Minibinder variants against a CheY-like chemotaxis protein from Flavobacteriaceae

Target sequence: MENQPQKFKIIIIDDDYLTTMLHHKKLVQNEMTPVTPIIFNDPREALTYFSHCCTSKTTYIILLDLEMPYLNGIELLRRLKRLKKKIKTLDFFVFILSSVIDSTVIKSLREYPEVRGYYNKPFSDNHCSHLKNKIHAFKNNDESVNTGFLLNG

Starting binder, 68 residues: SAEAERQWARLRREFDAMARRYPRRMGRPFPTSERARQPLGQSDDPLVQEFDRIRRELHLLLFGKPLN

A model of the two together, with the target as the first chain:
């Protein structure tokens, strides 16, 4: 049963619609997503999605912004972790993609093992290369722990 | 290109002006195409219509073809 294919889907959670379209273009340019990524401009809609629409065999790769109205990215991450305790088929990894990443933010998020990378905006080809390598490692169960390393550009 | 940068700047300005005119409420700031059950351009809501125009122009700018 270990040979069943694992699907990986990219989720973008960022309230700035124009920015999410730039992220989408960057992913397409780097052949990261032959299918349109799932985009949530309202983080509460992302929570609803994960509560009802998740299936087994899908691992979600979440590009998560931190500064969003009504529910910031750190609070969203906290709620996703709580949801993961309730829904055992929910499997996700988070890459922070934001303009407000500093050592304090990284230190506060080190206790979230689901966070596997920190990318300063703008989303770059180098970020995509790093993300691709991380997804490949996830498929082979060869993952490093959250090191808190910020990748600038 | 310089033309693409000018168009991006225009669309950013138009989006920001639209957002200031229609401030966020208890729901989401704007409808998303991912969650729409019908074409946004069929809506009677002026905010949705303006968002759909910006969305379509942005898609053409970024991907070189219109949103379906």
């Amino acid at each position: 049963m270990e040979n069943q294919p694992q699907k990986f889907k990219i989720i973008i959670i960022d309230d700035d619609y124009l920015t999410t379209m730039l992220h989408h273009k960057k992913l397409v340019q780097n052949e990261m997503t032959p299918v349109t990524p799932i985009i949530f401009n309202d983080p509460r809609e992302a929570l609803t999605y994960f509560s009802h629409c998740c299936t087994s065999k899908t691992t979600y790769i979440i590009l998560l912004d931190l500064e969003m109205p009504y529910l910031n990215g750190i609070e969203l991450l906290r709620r996703l972790k709580r949801l993961k305790k309730k829904i055992k088929t929910l499997d996700f990894f988070v890459f922070i993609l934001s303009s407000v990443i500093d050592s304090t933010v990284i230190k506060s998020l080190r206790e979230y093992p689901e966070v596997r990378g920190y990318y300063n905006k703008p989303f770059s080809d180098n970020h995509c290369s790093h993300l691709k390598n991380k997804i490949h490692a996830f498929k082979n169960n060869d993952e490093s722990v959250n090191t808190g390393f910020l990748l600038n550009g | 290109s310089a033309e693409a940068e000018r168009q991006w700047a225009r669309l950013r300005r138009e989006f920001d002006a639209m957002a200031r005119r229609y401030p966020r409420r208890m729901g989401r700031p704007f409808p998303t195409s991912e969650r729409a059950r019908q074409p946004l351009g069929q809506s009677d809501d002026p905010l949705v219509q303006e968002f759909d125009r910006i969305r379509r122009e942005l898609h053409l700018l970024l991907f070189g073809k219109p949103l379906n």

The site centred on a helical stretch of the target carrying Tyr17, Leu18, Met21, Leu22 and Lys25, with the acidic Asp16, Asp42 and Glu45 nearby. The binder met it mainly with its first and third helices, helped by the second and an adjoining loop.

Nothing was measured in the lab: all structures and outcomes were computed. Each variant was built on the best design so far, called the reference, and compared with it. Swapped residues always belong to the binder.

1. Tyrosine went in place of Arg12, which in the first helix formed a salt bridge with target Asp16 and lay against target Leu18. The variant was predicted to bind far worse, and no reliable pose emerged. Tyrosine can cover a leucine but has no positive charge for an aspartate, which probably explained the loss.

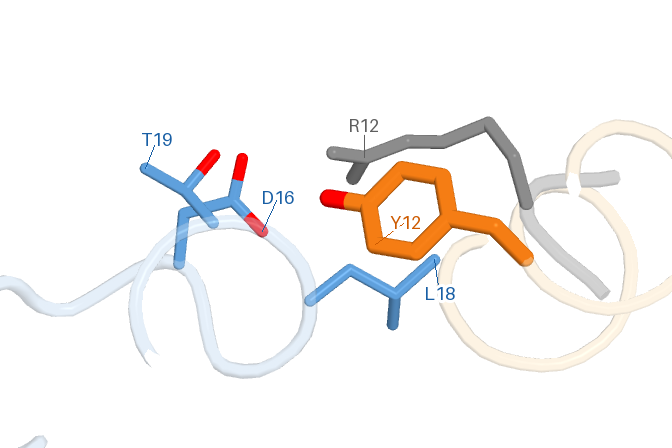
Tyrosine (orange) in place of Arg12 (gray), overlaid on the reference pose, with target Asp16, Leu18 and Thr19 (blue). In every panel, a dashed line is a polar contact in that particular model; a bond that most other predictions lack is treated as absent in the text.

2. Valine was put in place of Pro29, a loop residue resting on target Asp42, and asparagine in place of Arg35, which paired with target Glu45 from the second helix. Predicted binding was far worse, with no dependable placement. Either a looser loop or the missing charge could have been responsible.

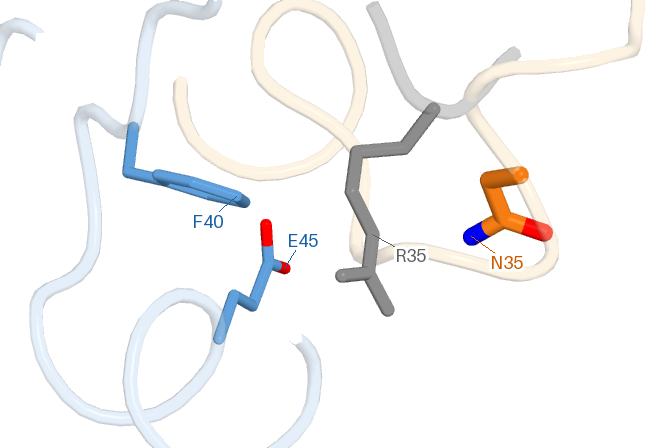
Asparagine in place of Arg35, overlaid on the reference pose, with target Phe40 and Glu45.

3. Asparagine in place of Arg35, the partner of target Glu45, was then tried alone. Predicted binding stayed about level, and the reference was retained. Asn35 only grazed Glu45, and binder Phe63 left target Val28. The salt bridge seemed dispensable, pointing to the Pro29 swap, alone or in combination, as the trouble in variant 2.

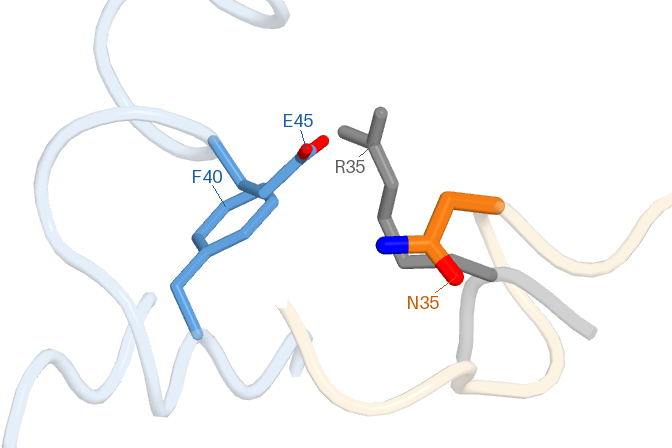
Asparagine in place of Arg35, with target Phe40 and Glu45.

4. The first helix took valine in place of Leu11, which brushed target Leu18, and lysine in place of Arg24, which had no lasting contact. This pair was predicted to bind far worse and gave no trustworthy pose. The contacts did not explain it, though valine's branched side chain may have unsettled the helix.

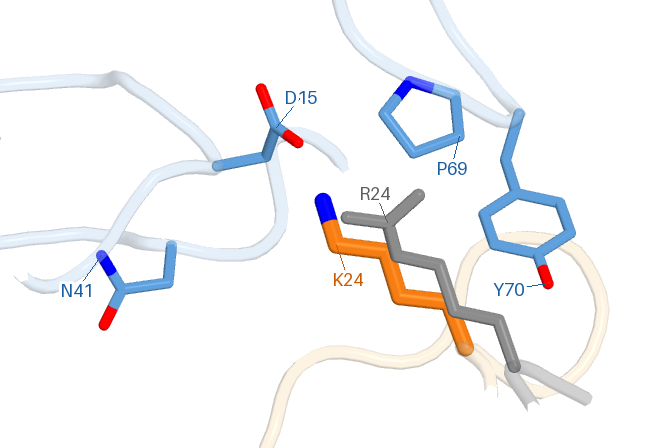
Lysine in place of Arg24, overlaid on the reference pose, with target Asp15, Asn41 and Tyr70.

5. The third helix received tyrosine in place of Phe51, which touched target Tyr17, and methionine in place of Leu58, which lay across target Tyr17, Leu18 and Met21. The prediction was for far worse binding, with the pose unresolved. An added hydroxyl or a more flexible chain may have spoiled a close nonpolar fit.

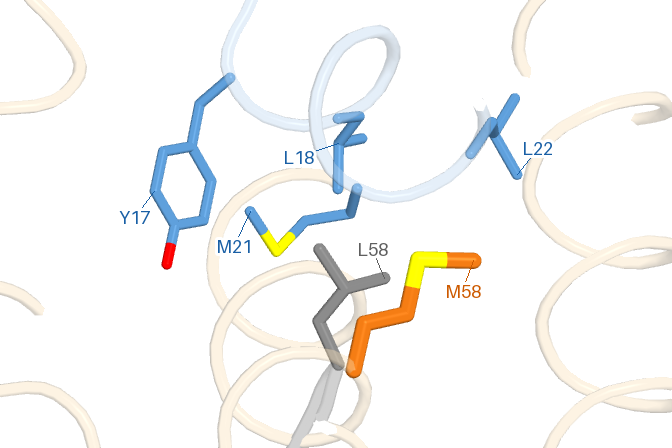
Methionine in place of Leu58, with target Tyr17, Leu18, Met21 and Leu22.

6. Aspartate went in place of Met26, a first-helix residue without regular target contact, and tryptophan in place of Leu62, which sat against target Met21 and Lys25 from the third helix. The variant was expected to bind far worse and could not be placed reliably. Tryptophan may have been too bulky, or the aspartate may have disturbed the fold.

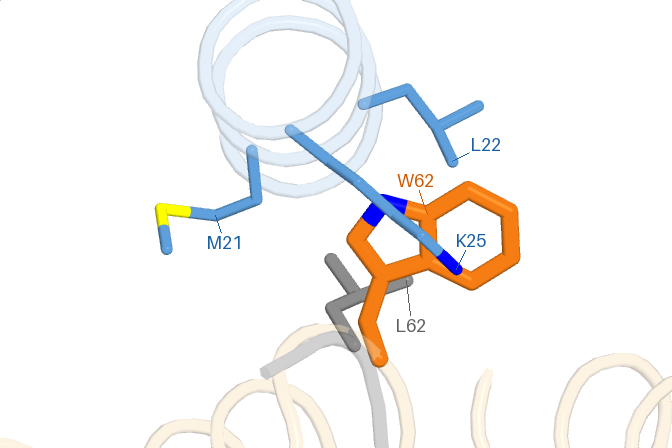
Tryptophan in place of Leu62, overlaid on the reference pose, with target Met21, Leu22 and Lys25.

7. Arginine in place of Glu34, which skimmed target Ile38 and Ile39 from the second helix, came with serine in place of Leu62, the neighbour of target Met21 and Lys25. Binding was predicted to be far worse, without a credible pose. Small, polar serine would cover Met21 poorly, although the charge reversal could also have mattered.

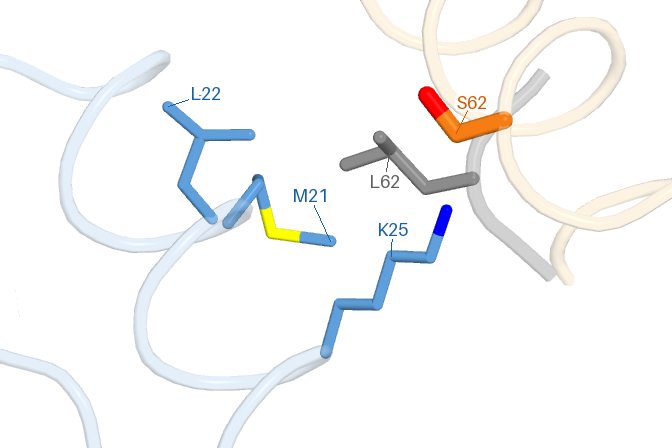
Serine in place of Leu62, overlaid on the reference pose, with target Met21, Leu22 and Lys25.

8. Methionine was put in place of Glu34, lightly touching target Ile38 and Ile39, and alanine in place of Arg55, which leaned on target Tyr17 from the third helix. The result was predicted to bind worse. In a shifted pose, Met34 reached Tyr17 while Ala55 hardly did, and binder Thr32 hydrogen-bonded to the backbone of target Asn41. Binder Arg35 lost target Glu45, and binder Phe63 lost target Met21. The new contacts apparently did not make up for the old.

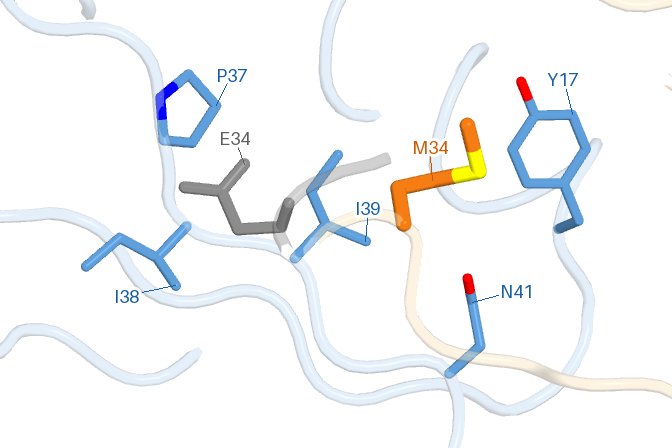
Methionine in place of Glu34, with target Tyr17, Ile38, Ile39 and Asn41.

9. Tyrosine went in place of Trp8, which covered target Leu18 and Leu22 from the first helix, and alanine in place of Ser33, a second-helix residue with no stable contact. The variant was predicted to bind better and became the reference. Tyr8 kept both leucines, and Ala33 settled against target Asn41 and Asp42. The pose moved: binder Arg12 gained a hydrogen bond to target Thr19, while binder Arg35 left target Glu45 and binder Phe63 left target Val28. The smaller ring or the helix-friendly alanine may have allowed better seating, but neither was tested alone.

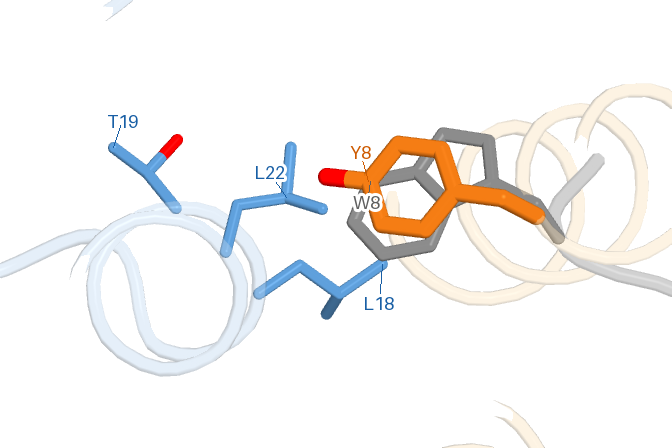
Tyrosine in place of Trp8, with target Leu18, Thr19 and Leu22.

10. The third helix took valine in place of Ile54, which had no persistent contact, and glutamate in place of Leu62. That leucine now touched target Met21, Leu22 and Lys25, and made a backbone hydrogen bond with Lys25. Predicted binding was far worse, and the pose was uncertain. Despite the nearby lysine, a charge probably suited this largely nonpolar patch poorly, though Val54 could have contributed.

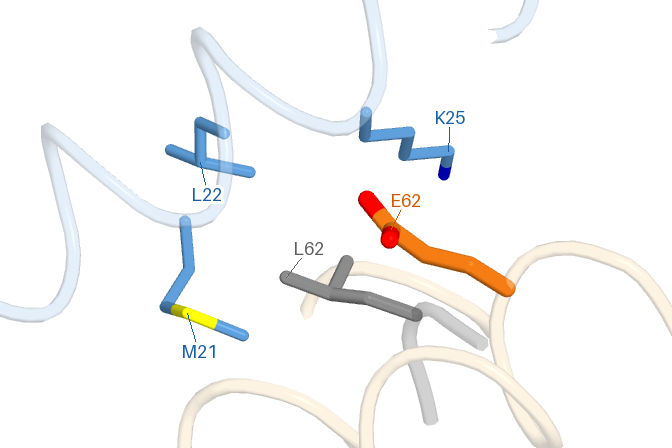
Glutamate in place of Leu62, with target Met21, Leu22 and Lys25.

11. Valine went in place of Leu67, in the binder's tail and without sustained target contact. This variant was predicted to bind worse. Val67 made no regular contact either, but binder Thr32 came away from target Tyr17, so the effect was presumably indirect.

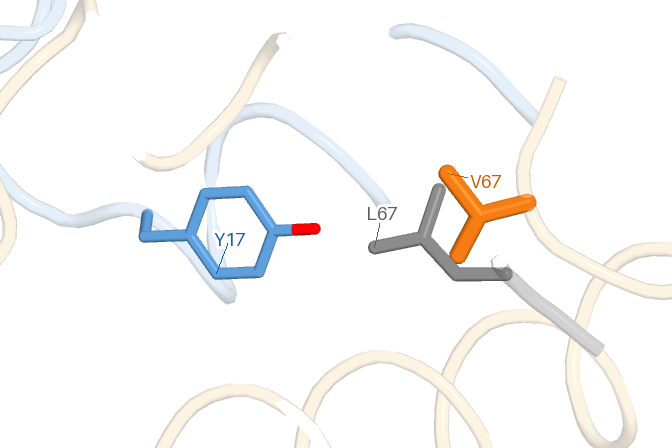
Valine in place of Leu67, with target Tyr17.

12. Lysine was put in place of Ala19, a first-helix residue with no lasting target contact. Binding was predicted to be better, and the swap joined Tyr8 and Ala33 in the reference. Lys19 only just reached target Asp15. Attraction to the acidic edge formed by target Asp15 and Asp16 was a plausible reason, although no salt bridge appeared.

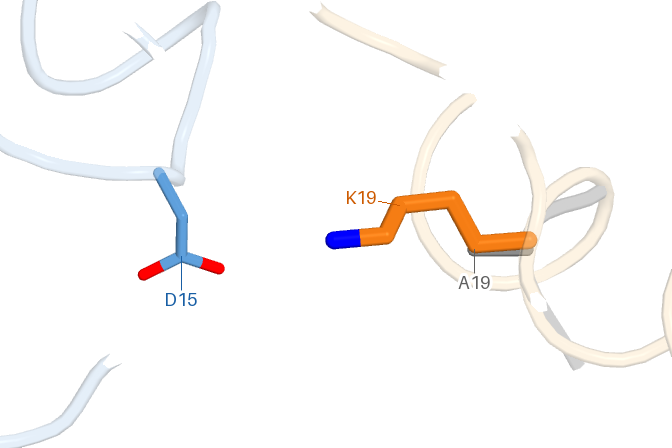
Lysine in place of Ala19, with target Asp15.

13. Glutamine went in place of Arg12, which engaged target Asp16, Leu18 and Thr19, and also in place of Phe63, which rested on target His24 and Lys25 at the end of the third helix. The variant was predicted to bind far worse and had no convincing pose. Glutamine can hydrogen-bond, but it supplies neither the charge nor the aromatic face, and either loss may have counted.

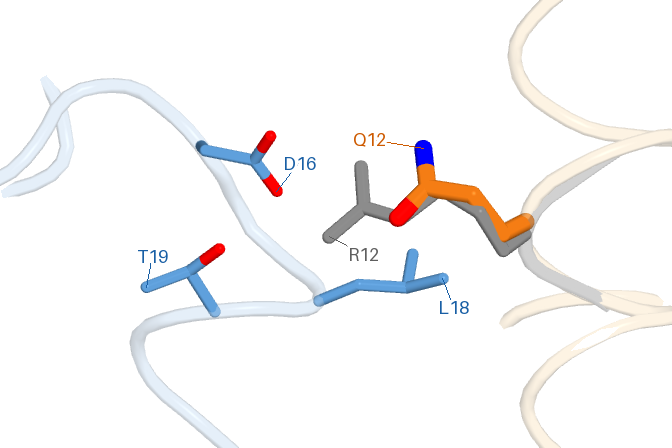
Glutamine in place of Arg12, overlaid on the reference pose, with target Asp16, Leu18 and Thr19.

14. Tryptophan in place of Arg37, now salt-bridged to target Glu45 from the second helix, was combined with aspartate in place of Leu62, which lay on target Met21, Leu22 and Lys25. Far worse binding was predicted, with no settled pose. The pair removed an ionic partner and put a charge on a nonpolar patch, and either could have been costly.

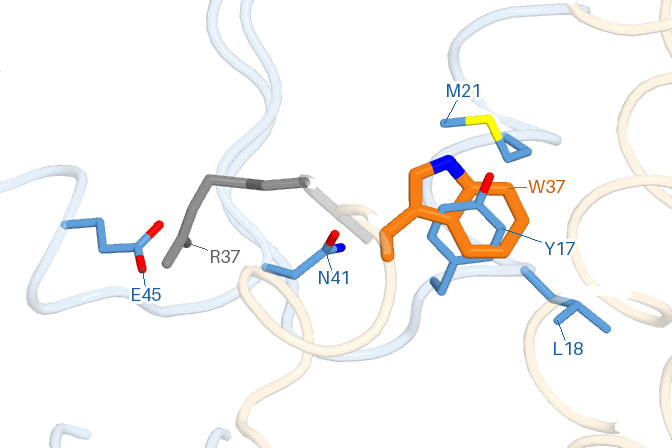
Tryptophan in place of Arg37, overlaid on the reference pose, with target Tyr17, Asn41 and Glu45.

15. Arginine went in place of Leu11, at the fringe of target Leu18, and alanine in place of Arg55, which lay on target Tyr17. The variant was computed to bind far worse and lacked a reliable pose. Alanine probably left Tyr17 less covered, as in variant 8, and the new charge may have disrupted the binder's own packing.

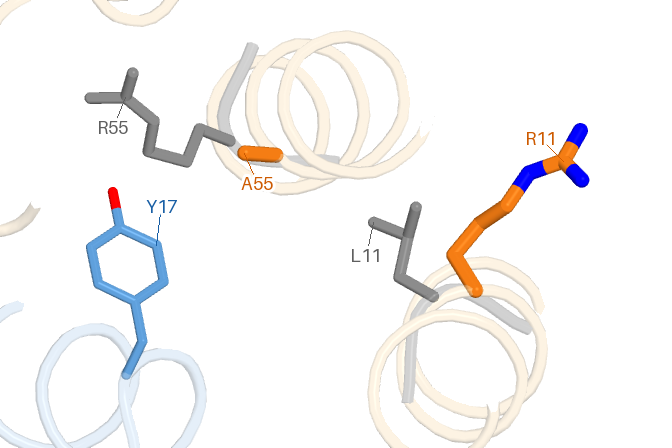
Alanine in place of Arg55 and arginine in place of Leu11, overlaid on the reference pose, with target Tyr17.

16. Glutamate was put in place of Gln7, a first-helix residue with no consistent target contact. Predicted binding was essentially unchanged, and the swap was not kept. Glu7 also stayed clear of the target, which probably made its charge harmless.

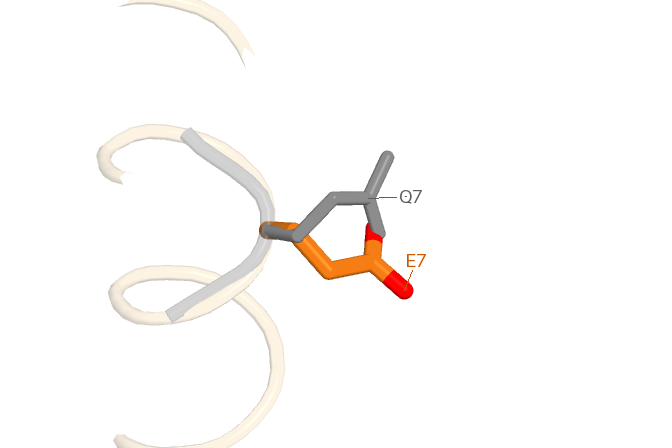
Glutamate in place of Gln7, with no target residue near enough to draw.

17. Arginine went in place of Gln38, a loop residue just past the second helix with no regular target contact. The prediction was for worse binding. Arg38 found no partner, and binder Ala33 lost target Asn41 and Asp42 while binder Thr32 picked up Asn41. The swap seemed to act by repositioning the neighbouring segment.

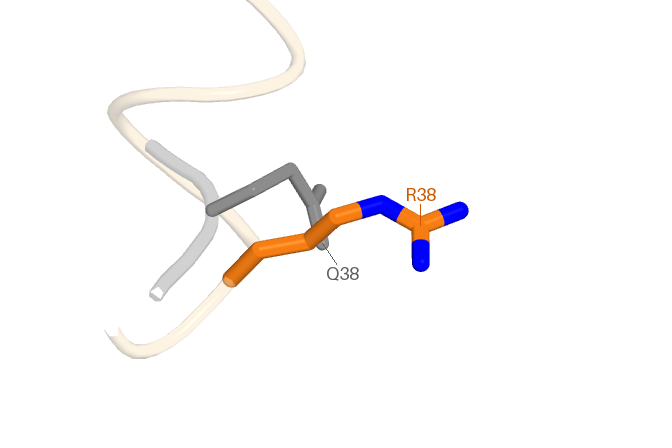
Arginine in place of Gln38, with no target residue near enough to draw.

18. Methionine was put in place of Phe15, which spanned target Tyr17 and Leu18 from the first helix. It was predicted to bind far worse. Met15 held Leu18 but lost Tyr17. Binder Pro29 took over target Asp42 from binder Ala33, and the backbone of binder Gly27 hydrogen-bonded to target Tyr70. Nonpolar character was apparently not enough without the broad, rigid ring.

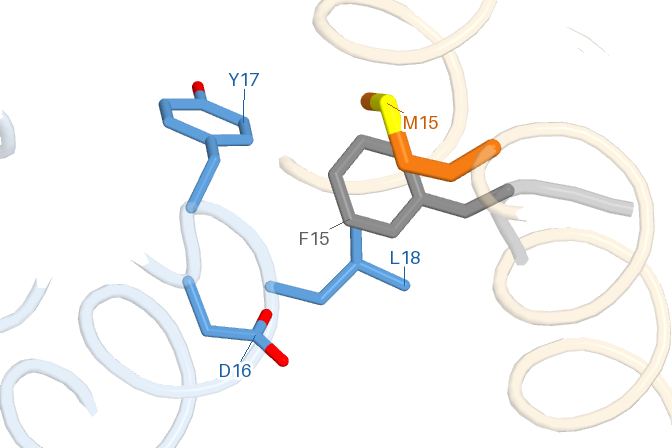
Methionine in place of Phe15, with target Asp16, Tyr17 and Leu18.

19. Methionine went in place of both Arg12, the partner of target Asp16, Leu18 and Thr19, and Phe63, which lay against target His24 and Lys25. The variant was predicted to bind far worse, with no dependable pose. Methionine has much of arginine's reach but no charge, consistent with a need for the Asp16 salt bridge, though losing the ring at 63 may have added to the effect.

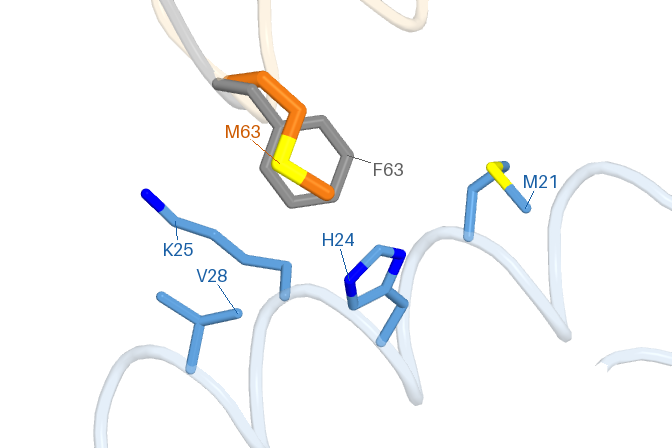
Methionine in place of Phe63, overlaid on the reference pose, with target Met21, His24 and Lys25.

The best design overall was variant 12, carrying Tyr8, Lys19 and Ala33. It was predicted to bind far better than the starting binder, with a confidently modelled interface.

Final sequence: SAEAERQYARLRREFDAMKRRYPRRMGRPFPTAERARQPLGQSDDPLVQEFDRIRRELHLLLFGKPLN

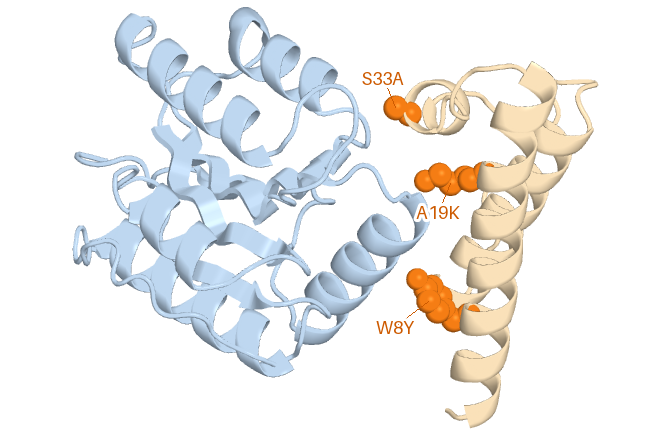
The final complex, with the target pale blue, the binder pale orange and the side chains that differ from the start as orange spheres.

The predictions favored close nonpolar cover of target Tyr17, Leu18, Met21 and Leu22. On the binder, that meant an aromatic ring at 8, phenylalanine at 15 and 51, leucine at 58 and 62, and Ala36 and the long Arg55 against Tyr17, with Phe63 on target His24 and Lys25. Of these, only Phe15 was tested alone. Every variant with a bulky, small or acidic replacement for Leu62 fared far worse, though each carried a second swap.

Around that patch, the predictions favored positive charge facing the target's acids: Arg12 at Asp16, Lys19 near Asp15 and, less certainly, Arg37 at Glu45. A small alanine at 33 fitted against target Asn41 and Asp42. They argued against neutral residues at 12, methionine at 15, and assuming that positions outside the interface were free to change, since single swaps at 38 and 67 both weakened predicted binding.